A tyrosine wedged into a Cys-Pro-Tyr-Cys motif marks this site on a bacterial glutathione S-transferase N-terminal domain-containing protein. The binder was an antibody Fv, varied by one or two mutations at a time. Every structure here was predicted, and every verdict on binding was computed from those structures rather than measured.

Target: MNLILYQFPECPYCQKVLKVIEELKIDVQLKNTRTSSKDREELIALNGKTQVPCLVIDKKPMLESDDIVAWLRKNYAA

Starting antibody: VH: QVQLVQSGAEVKKPGASVKVSCKASGYTFTDYVIHWVRQAPGQGLEWMGYIFPEDGSTKYNEKFKGKATMTSDTSASTAYMELSSLRSDDTAVYYCARDKKGTVLTLAYWGQGTTVTVSS VL: DIVMTQSPSTLSASVGDRVTITCKASQSILDFLAWYQQKPGKAPKLLISDASSLESGVPSRFSGSGSGTEFTLTISSLQPDDFATYFCQQGHDLPLTFGQGTKLEIK

Backbone model:
């Protein structure tokens, strides 16, 4: 699966997801919407808003950090 | 409707402590951080820090480390801020505020404020 | 810490005037800038987020502009309800920091 996470480190909701990615050693491409205008524009084009974190799973976006954590744990826990 | 309702005004003597409460309603309490902001009389706004009720994690403005302690009670949907070793320059209105996810680190919802007065 | 400097500190104006308040950041904050209105004895109210995005329920006479280090809040036709203190706030870095405020007074 191709995983992309739109985030920025200063966001506490993003840190919740980032900690799970590190714990489970998941290969995820990180895009920083605070330091990269290109990454911010990509997120707006995808969702019509700047809400982070956003996990993109094979081109399908998932918002809400709790939903993202639940999905990651279900799909990468074993 | 998102609401933040704070505890009432407090009058304290120097050296005492005070604990201000912020009861949240209209949303899932653990989903959002709660920020604390102070405003001394006739002055501007100072960000003190936030607490994330989901795991109890905090970020403090360095200026308030050792002065402020932020906690939460998820069963009561209530955030707390305790100020210790009160001095007269701690006299201020203290606000709790919640961000919104589309504009993270922007304070969209505010409590009514709690006036803390420290005088001998 | 990012220092936010507002000008003017006090602004006297009449109903119907166009007013502009400026906010300057000590370093680039991109567009991570909010504007708040505060009336005496009340909590601040969010007016504008992301430099220019008007919050729901805020009158269209309010507008924000700018990016990087310089930002403006404009009230196109001042109403009696608009006499208040206005604060900018950067959300780019922790700690969050506010401008010192601009008091908008009736002339």
């Amino acid at each position: 699966m191709n995983l992309i996470l739109y985030q920025f480190p200063e966001c506490p909701y993003c840190q919740k997801v980032l900690k799970v990615i590190e714990e489970l050693k998941i290969d995820v491409q990180l895009k920083n919407t605070r330091t990269s205008s290109k990454d911010r524009e990509e997120l707006i084009a995808l969702n019509g808003k700047t809400q982070v974190p956003c996990l993109v799973i094979d081109k399908k976006p998932m918002l809400e950090s709790d939903d993202i954590v639940a999905w990651l744990r279900k799909n990468y826990a074993a | 409707q998102v609401q933040l309702v704070q505890s009432g005004a407090e009058v304290k003597k120097p050296g005492a402590s005070v604990k201000v409460s912020c009861k949240a309603s209209g949303y899932t309490f653990t989903d959002y951080v709660i920020h604390w902001v102070r405003q001394a009389p006739g002055q501007g706004l100072e960000w003190m820090g936030y607490i994330f009720p989901e795991d109890g994690s905090t970020k403090y403005n360095e200026k308030f480390k050792g002065k402020a302690t932020m906690t939460s009670d998820t069963s009561a949907s209530t955030a707390y801020m305790e100020l210790s070793s009160l001095r007269s320059d701690d006299t201020a209105v203290y606000y709790c505020a919640r961000d919104k996810k589309g504009t993270v680190l922007t304070l969209a919802y505010w409590g009514q404020g709690t006036t803390v007065t420290v005088s001998s | 810490d990012i220092v936010m400097t507002q000008s003017p500190s006090t602004l006297s104006a009449s109903v119907g005037d166009r007013v502009t308040i400026t906010c300057k950041a000590s370093q680039s904050i991109l567009d991570f800038l909010a504007w708040y209105q505060q009336k005496p004895g009340k909590a601040p109210k969010l007016l504008i987020s992301d430099a220019s995005s008007l919050e729901s329920g805020v009158p269209s006479r309010f507008s924000g502009s700018g990016s990087g280090t310089e930002f403006t809040l404009t009230i196109s036709s001042l109403q009696p309800d608009d006499f208040a203190t206005y604060f900018c706030q950067q959300g780019h870095d922790l700690p969050l920091t506010f401008g010192q405020g601009t008091k908008l007074e009736i002339k």

Numbering runs sequentially along each chain, without an antibody scheme. Antibody residues are labelled heavy or light, and all others belong to the target.

In the starting model, the heavy chain gathered around Pro12 and Tyr13 and formed salt bridges with Lys16 and Glu64. The light chain faced Arg34 and Arg40.

## Design 1: light 92

With aspartate in place of light His92, the predicted change in binding was a decrease. The CDR-L3 histidine had rested against Arg34 and hydrogen-bonded to it through its backbone. An acid beside an arginine sounds attractive, but the variant could not be placed reliably, leaving the cause unclear.

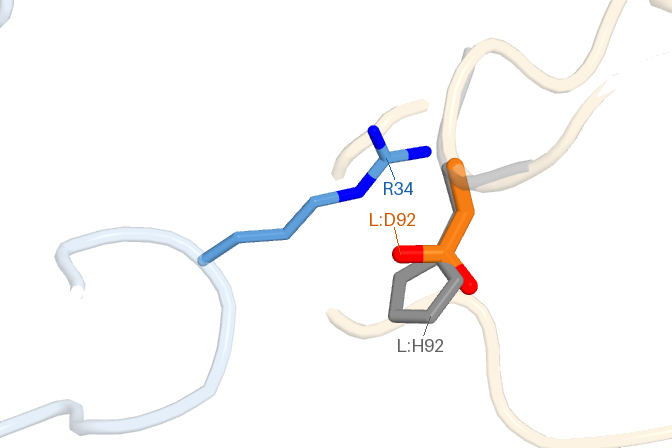
Aspartate in place of light His92 near Arg34, overlaid on the earlier pose, with the old side chain gray, the new orange and target residues blue. Each close-up shows one of several predicted models, with close polar atoms joined by dashes; the text counts only contacts that most of the models share.

## Design 2: heavy 103, light 32

With leucine in place of heavy Thr103 and aspartate in place of light Phe32, the hold on the target was expected to strengthen. The phenylalanine had lain against Arg34 and Arg40, whereas the aspartate formed salt bridges with both, although light Asp93 lost its own to Arg34. The leucine only grazed Thr50, where threonine had made no lasting contact. Charge pairing seems the likelier explanation, but neither mutation was tried alone. Both were carried forward.

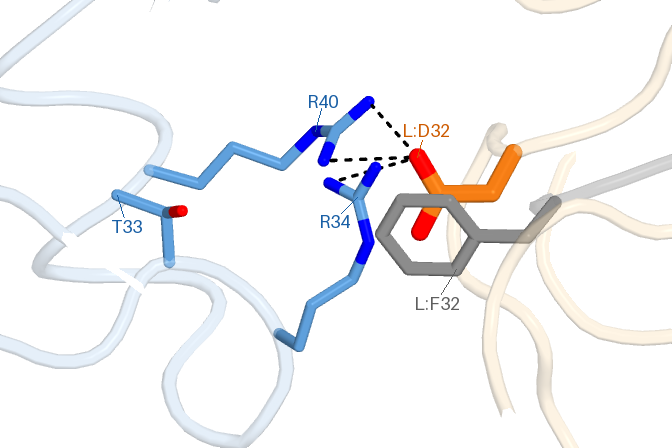
Aspartate in place of light Phe32, with Thr33, Arg34 and Arg40.

## Design 3: heavy 101

Alanine in place of heavy Lys101 gave a far weaker predicted binder than the best design so far. The CDR-H3 lysine had paired with Glu64, which a short, neutral alanine cannot do. No dependable pose emerged, suggesting that this salt bridge helped anchor the loop.

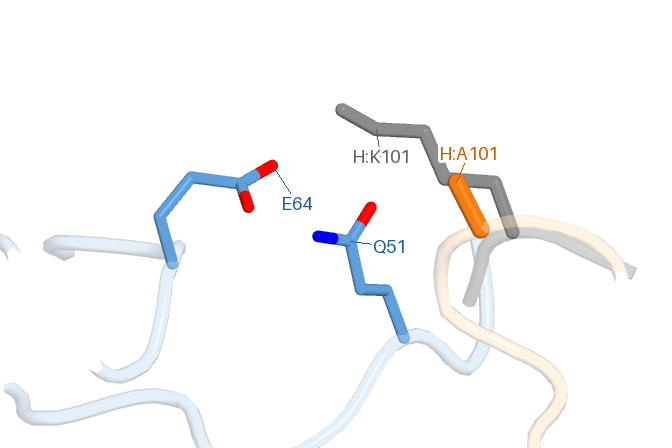
Alanine in place of heavy Lys101, with Gln51 and Glu64.

## Design 4: heavy 54, light 94

With threonine in place of heavy Glu54 and aspartate in place of light Leu94, modelled recognition was poorer. The glutamate's salt bridge to Lys16 and the leucine's packing against Glu10 both gave way to glancing contacts. Light Asp32 also lost its bridge to Arg34. Either mutation could have been responsible.

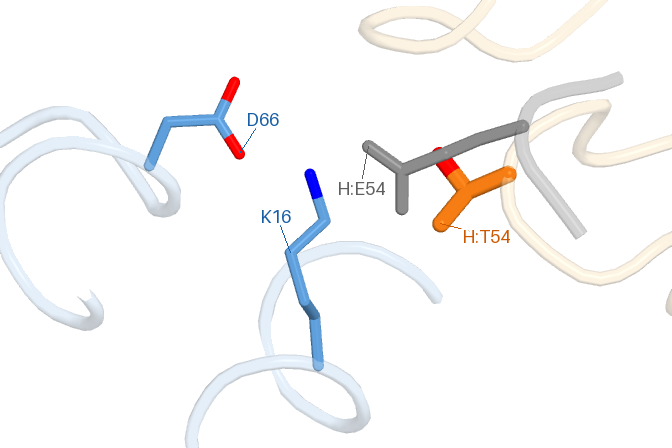
Threonine in place of heavy Glu54, with Lys16 and Asp66.

## Design 5: heavy 103

For tyrosine in place of heavy Leu103, the computed effect was a decrease in binding. Leucine had only brushed Thr50, while tyrosine hydrogen-bonded to its backbone and settled against both Thr50 and Gln51. These richer contacts did not explain the result.

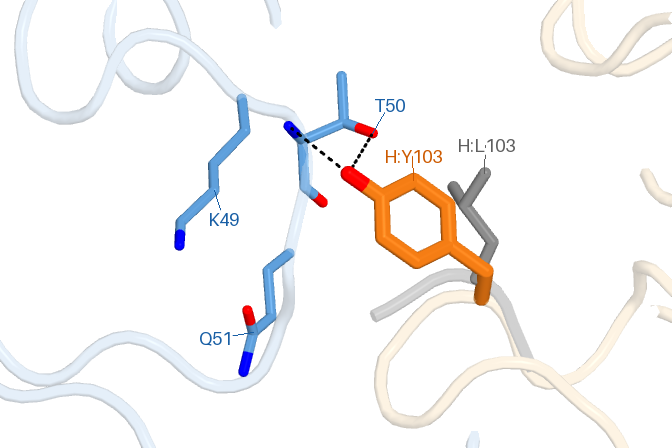
Tyrosine in place of heavy Leu103, with Lys49, Thr50 and Gln51.

## Design 6: heavy 99, light 32

Putting glutamate in place of heavy Asp99 and leucine in place of light Asp32 was expected to weaken binding greatly. The heavy aspartate had hydrogen-bonded to Tyr13, and the light one had bridged both arginines. Leucine cannot pair with a charge, and glutamate adds length, but without a trustworthy pose either explanation remained tentative.

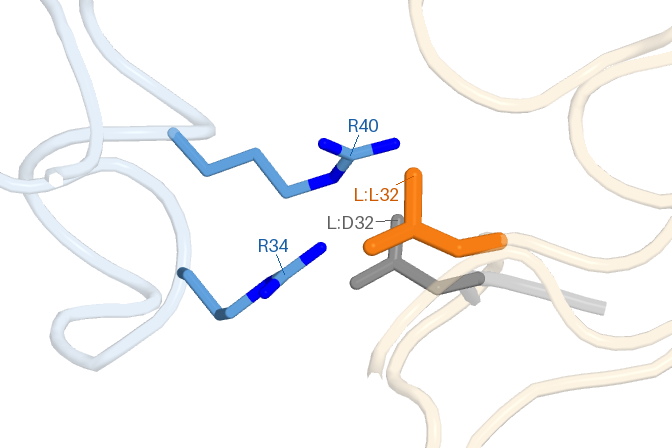
Leucine in place of light Asp32, with Arg34 and Arg40.

## Design 7: heavy 105

Phenylalanine in place of heavy Leu105 made a far stronger predicted binder than the best design so far. Leucine had leaned on Phe8, and the new ring reached both Phe8 and Glu10. A broad aromatic face probably suited this patch better, even though heavy Tyr50 lost its hydrogen bond to the Glu10 backbone. The mutation was kept.

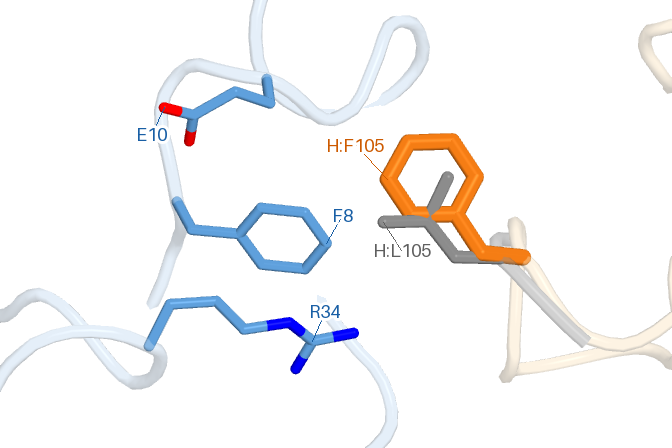
Phenylalanine in place of heavy Leu105, with Phe8, Glu10 and Arg34.

## Design 8: heavy 54 and 102

With histidine in place of heavy Glu54 and tryptophan in place of heavy Gly102, predicted recognition was poorer. Histidine stayed against Lys16 but gave up the salt bridge. Tryptophan pressed on Gln51, in a loop that glycine had only skimmed, and light Asp50 lost its bonds to Arg40 and Thr50. A new bridge from heavy Asp55 to Lys19 apparently did not compensate.

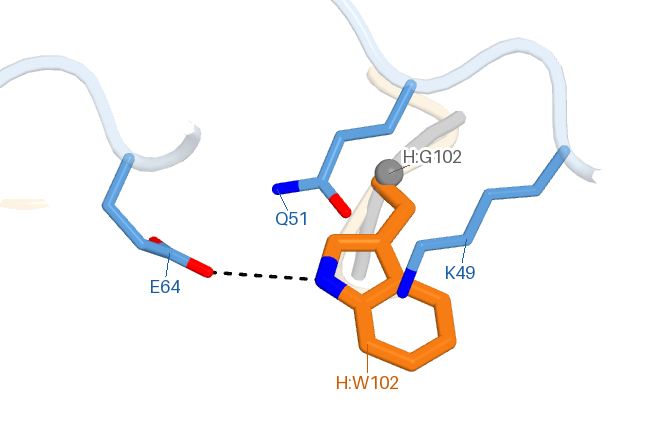
Tryptophan in place of heavy Gly102, with Lys49, Gln51 and Glu64.

## Design 9: heavy 52

Proline in place of heavy Phe52 brought a decrease in computed binding. The CDR-H2 phenylalanine had covered Pro12 and Tyr13, while proline scarcely reached Pro12. Heavy Glu54 also stopped packing against Lys16. Losing the aromatic cover was the likely cost.

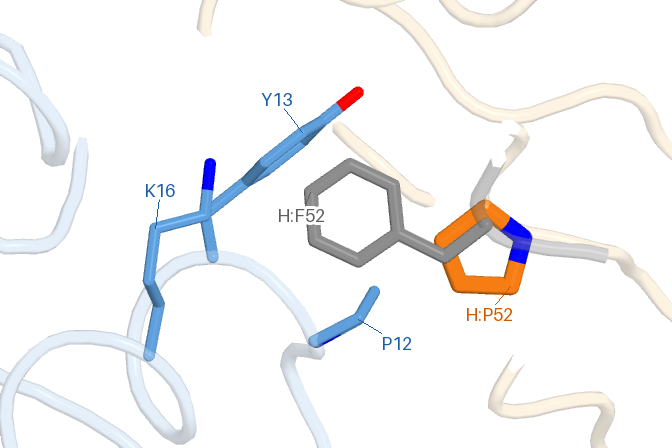
Proline in place of heavy Phe52, with Pro12, Tyr13 and Lys16.

## Design 10: light 32

With glutamine in place of light Asp32, binding was expected to stay about the same. Both of the aspartate's salt bridges disappeared, but glutamine lay against Arg40 and light Asp93 regained its bridge to Arg34. Neighbouring acids could apparently share the job of balancing the arginines. The aspartate stayed.

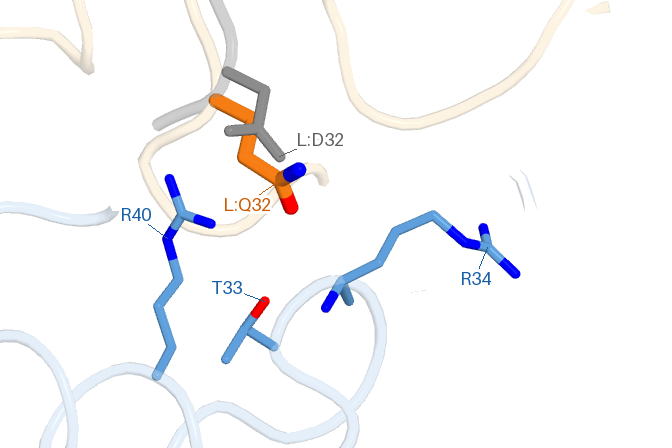
Glutamine in place of light Asp32, with Thr33, Arg34 and Arg40.

## Design 11: heavy 102, light 92

Histidine in place of heavy Gly102, with glutamate in place of light His92, gave a far weaker modelled binder than the best design so far. Glutamate added a salt bridge and a backbone hydrogen bond to Arg34, and the new histidine met Gln51, yet light Asp50 lost its bridge to Arg40. As in design 8, bulk at heavy 102 may have disturbed the fit, though it was never tested alone.

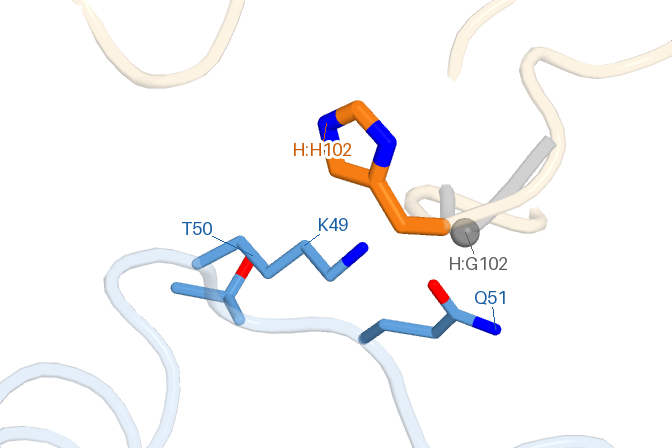
Histidine in place of heavy Gly102, with Lys49, Thr50 and Gln51.

## Design 12: heavy 52

With isoleucine in place of heavy Phe52, computed recognition was poorer. Isoleucine held on to Pro12 but not Tyr13. Heavy Glu54 also lost its packing against Lys16, and light Asp50 its bridge to Arg40. Alongside the proline result, this suggested that hydrophobicity without the ring's reach was insufficient.

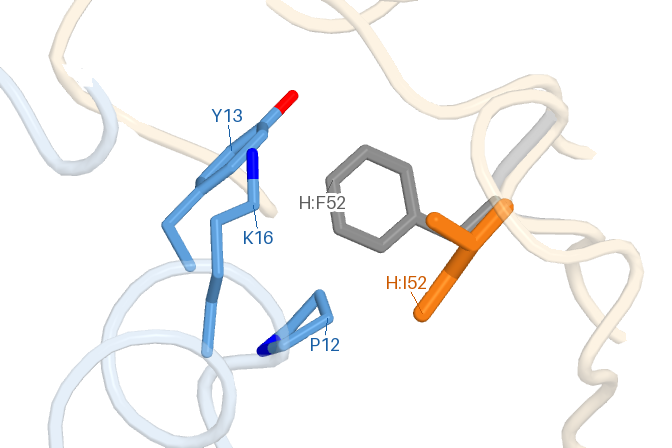
Isoleucine in place of heavy Phe52, with Pro12, Tyr13 and Lys16.

## Design 13: light 31

For glycine in place of light Asp31, the predicted change in binding was an increase. A salt bridge to Arg40 became a hydrogen bond from the glycine's backbone, while light Leu30 settled against Ser37 and light Asp50 against Thr50. Glycine's flexibility may have let CDR-L1 sit closer. This became the best design so far.

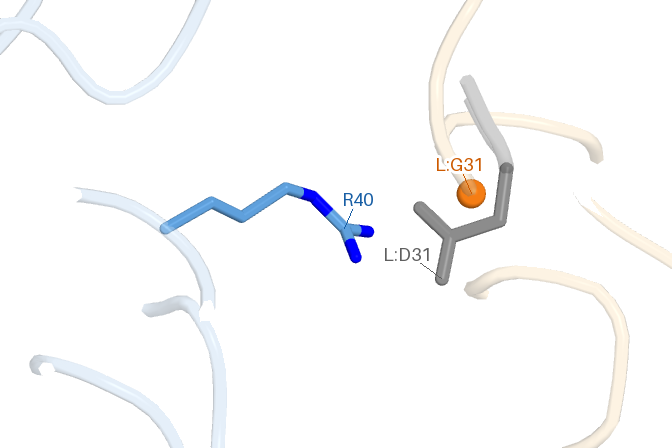
Glycine in place of light Asp31, with Arg40.

## Design 14: heavy 32, light 92

With threonine in place of heavy Tyr32 and aspartate in place of light His92, the grip on the target was expected to weaken. Heavy 32 only grazed Tyr13 in either form. The aspartate still touched Arg34 but lost the histidine's hydrogen bonds and formed no salt bridge. That echoed design 1 and may have outweighed new CDR-H3 contacts with Thr50 and Val52.

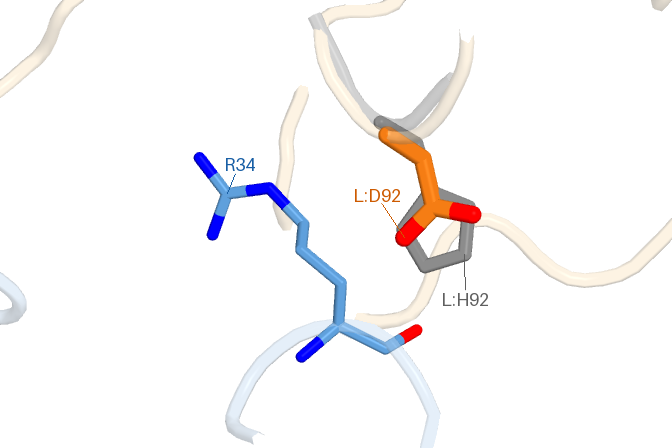
Aspartate in place of light His92, with Arg34.

## Design 15: heavy 99, light 50

Tyrosine in place of heavy Asp99, with leucine in place of light Asp50, made a far weaker predicted binder than the best design so far. The heavy aspartate had bonded to Tyr13, and the light one to Arg40 and Thr50. Larger, uncharged replacements plausibly disrupted both patches, but the pose was too uncertain to tell.

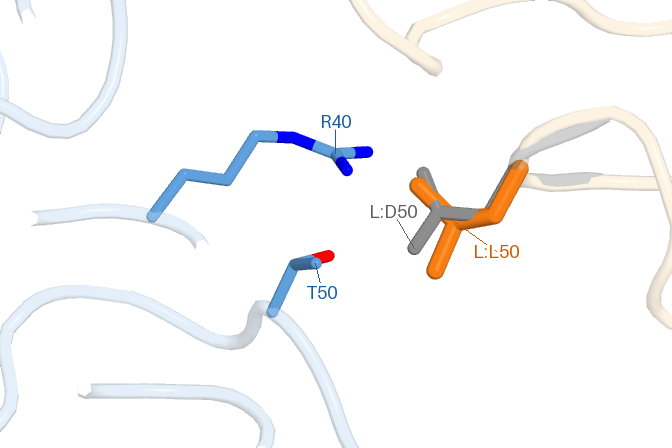
Leucine in place of light Asp50, overlaid on the earlier pose, with Arg40 and Thr50.

## Design 16: heavy 54, light 32

With histidine in place of heavy Glu54 and arginine in place of light Asp32, modelled recognition was poorer. The two acids' salt bridges to Lys16, Arg34 and Arg40 vanished. The new arginine hydrogen-bonded to the Thr33 backbone but brought positive charge close to Arg40, so repulsion may have added to the losses.

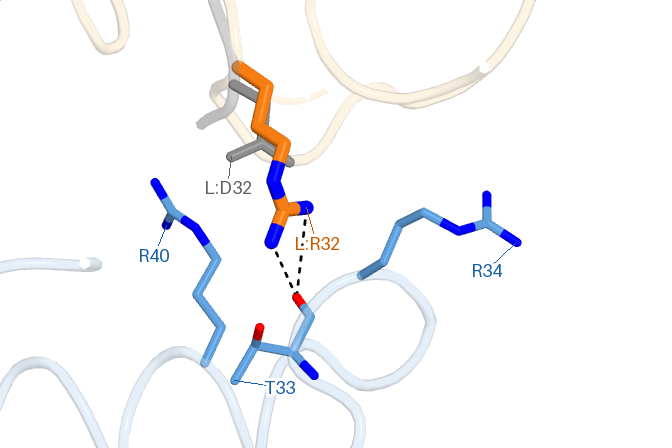
Arginine in place of light Asp32, with Thr33, Arg34 and Arg40.

## Design 17: heavy 99 and 105

Glutamate in place of heavy Asp99 and glycine in place of heavy Phe105 brought a large decrease in computed binding. Glutamate preserved the hydrogen bond to Tyr13, whereas glycine offered nothing to Phe8 or Glu10. The missing ring was the obvious suspect, although the same glutamate had also featured in design 6's steep drop.

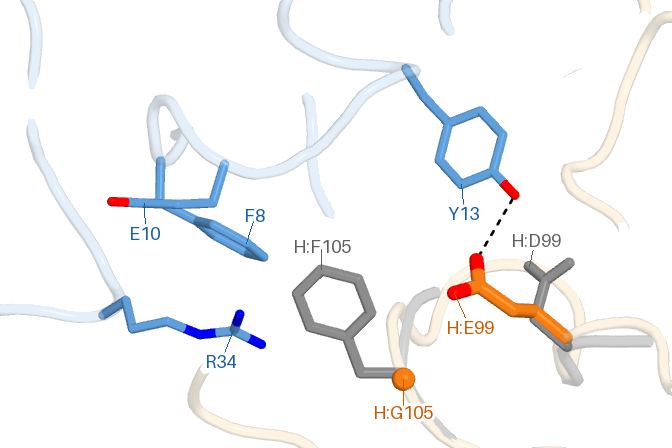
Glutamate in place of heavy Asp99 and glycine in place of heavy Phe105, with Phe8, Glu10, Tyr13 and Arg34.

## What the predictions favor

Design 13 was the best overall, with far better predicted binding than the start. Its mutations gave it heavy Leu103, heavy Phe105, light Gly31 and light Asp32.

Final antibody: VH: QVQLVQSGAEVKKPGASVKVSCKASGYTFTDYVIHWVRQAPGQGLEWMGYIFPEDGSTKYNEKFKGKATMTSDTSASTAYMELSSLRSDDTAVYYCARDKKGLVFTLAYWGQGTTVTVSS VL: DIVMTQSPSTLSASVGDRVTITCKASQSILGDLAWYQQKPGKAPKLLISDASSLESGVPSRFSGSGSGTEFTLTISSLQPDDFATYFCQQGHDLPLTFGQGTKLEIK

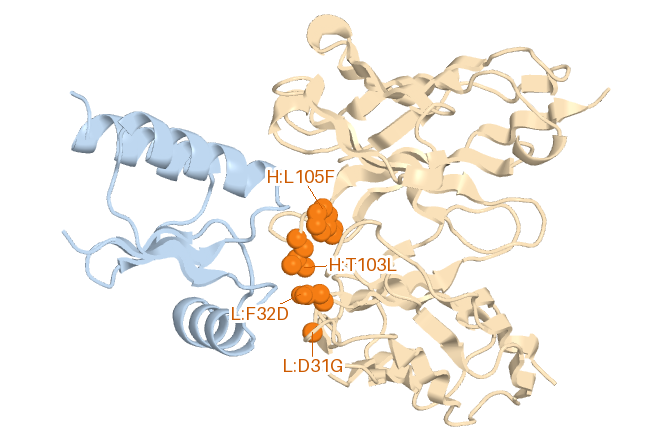
The whole complex, with the target pale blue, the antibody pale orange and side chains that differ from the start as orange spheres.

On the heavy chain, the predictions favor aromatic rings at 52, over Pro12 and Tyr13, and at 105, against Phe8 and Glu10, with a lysine at 101 to meet Glu64. They also lean toward keeping heavy Asp99 for Tyr13, heavy Glu54 for Lys16 and a small heavy Gly102, though these were only changed alongside other positions.

On the light chain, they favor a polar, partly acidic surface facing Arg34 and Arg40: aspartate or glutamine at 32, glycine at 31, histidine at 92 and probably aspartate at 50. They argue against removing either heavy-chain ring or heavy Lys101, against tyrosine at heavy 103 and aspartate at light 92, and, less certainly, against bulk at heavy 102 or positive charge at light 32.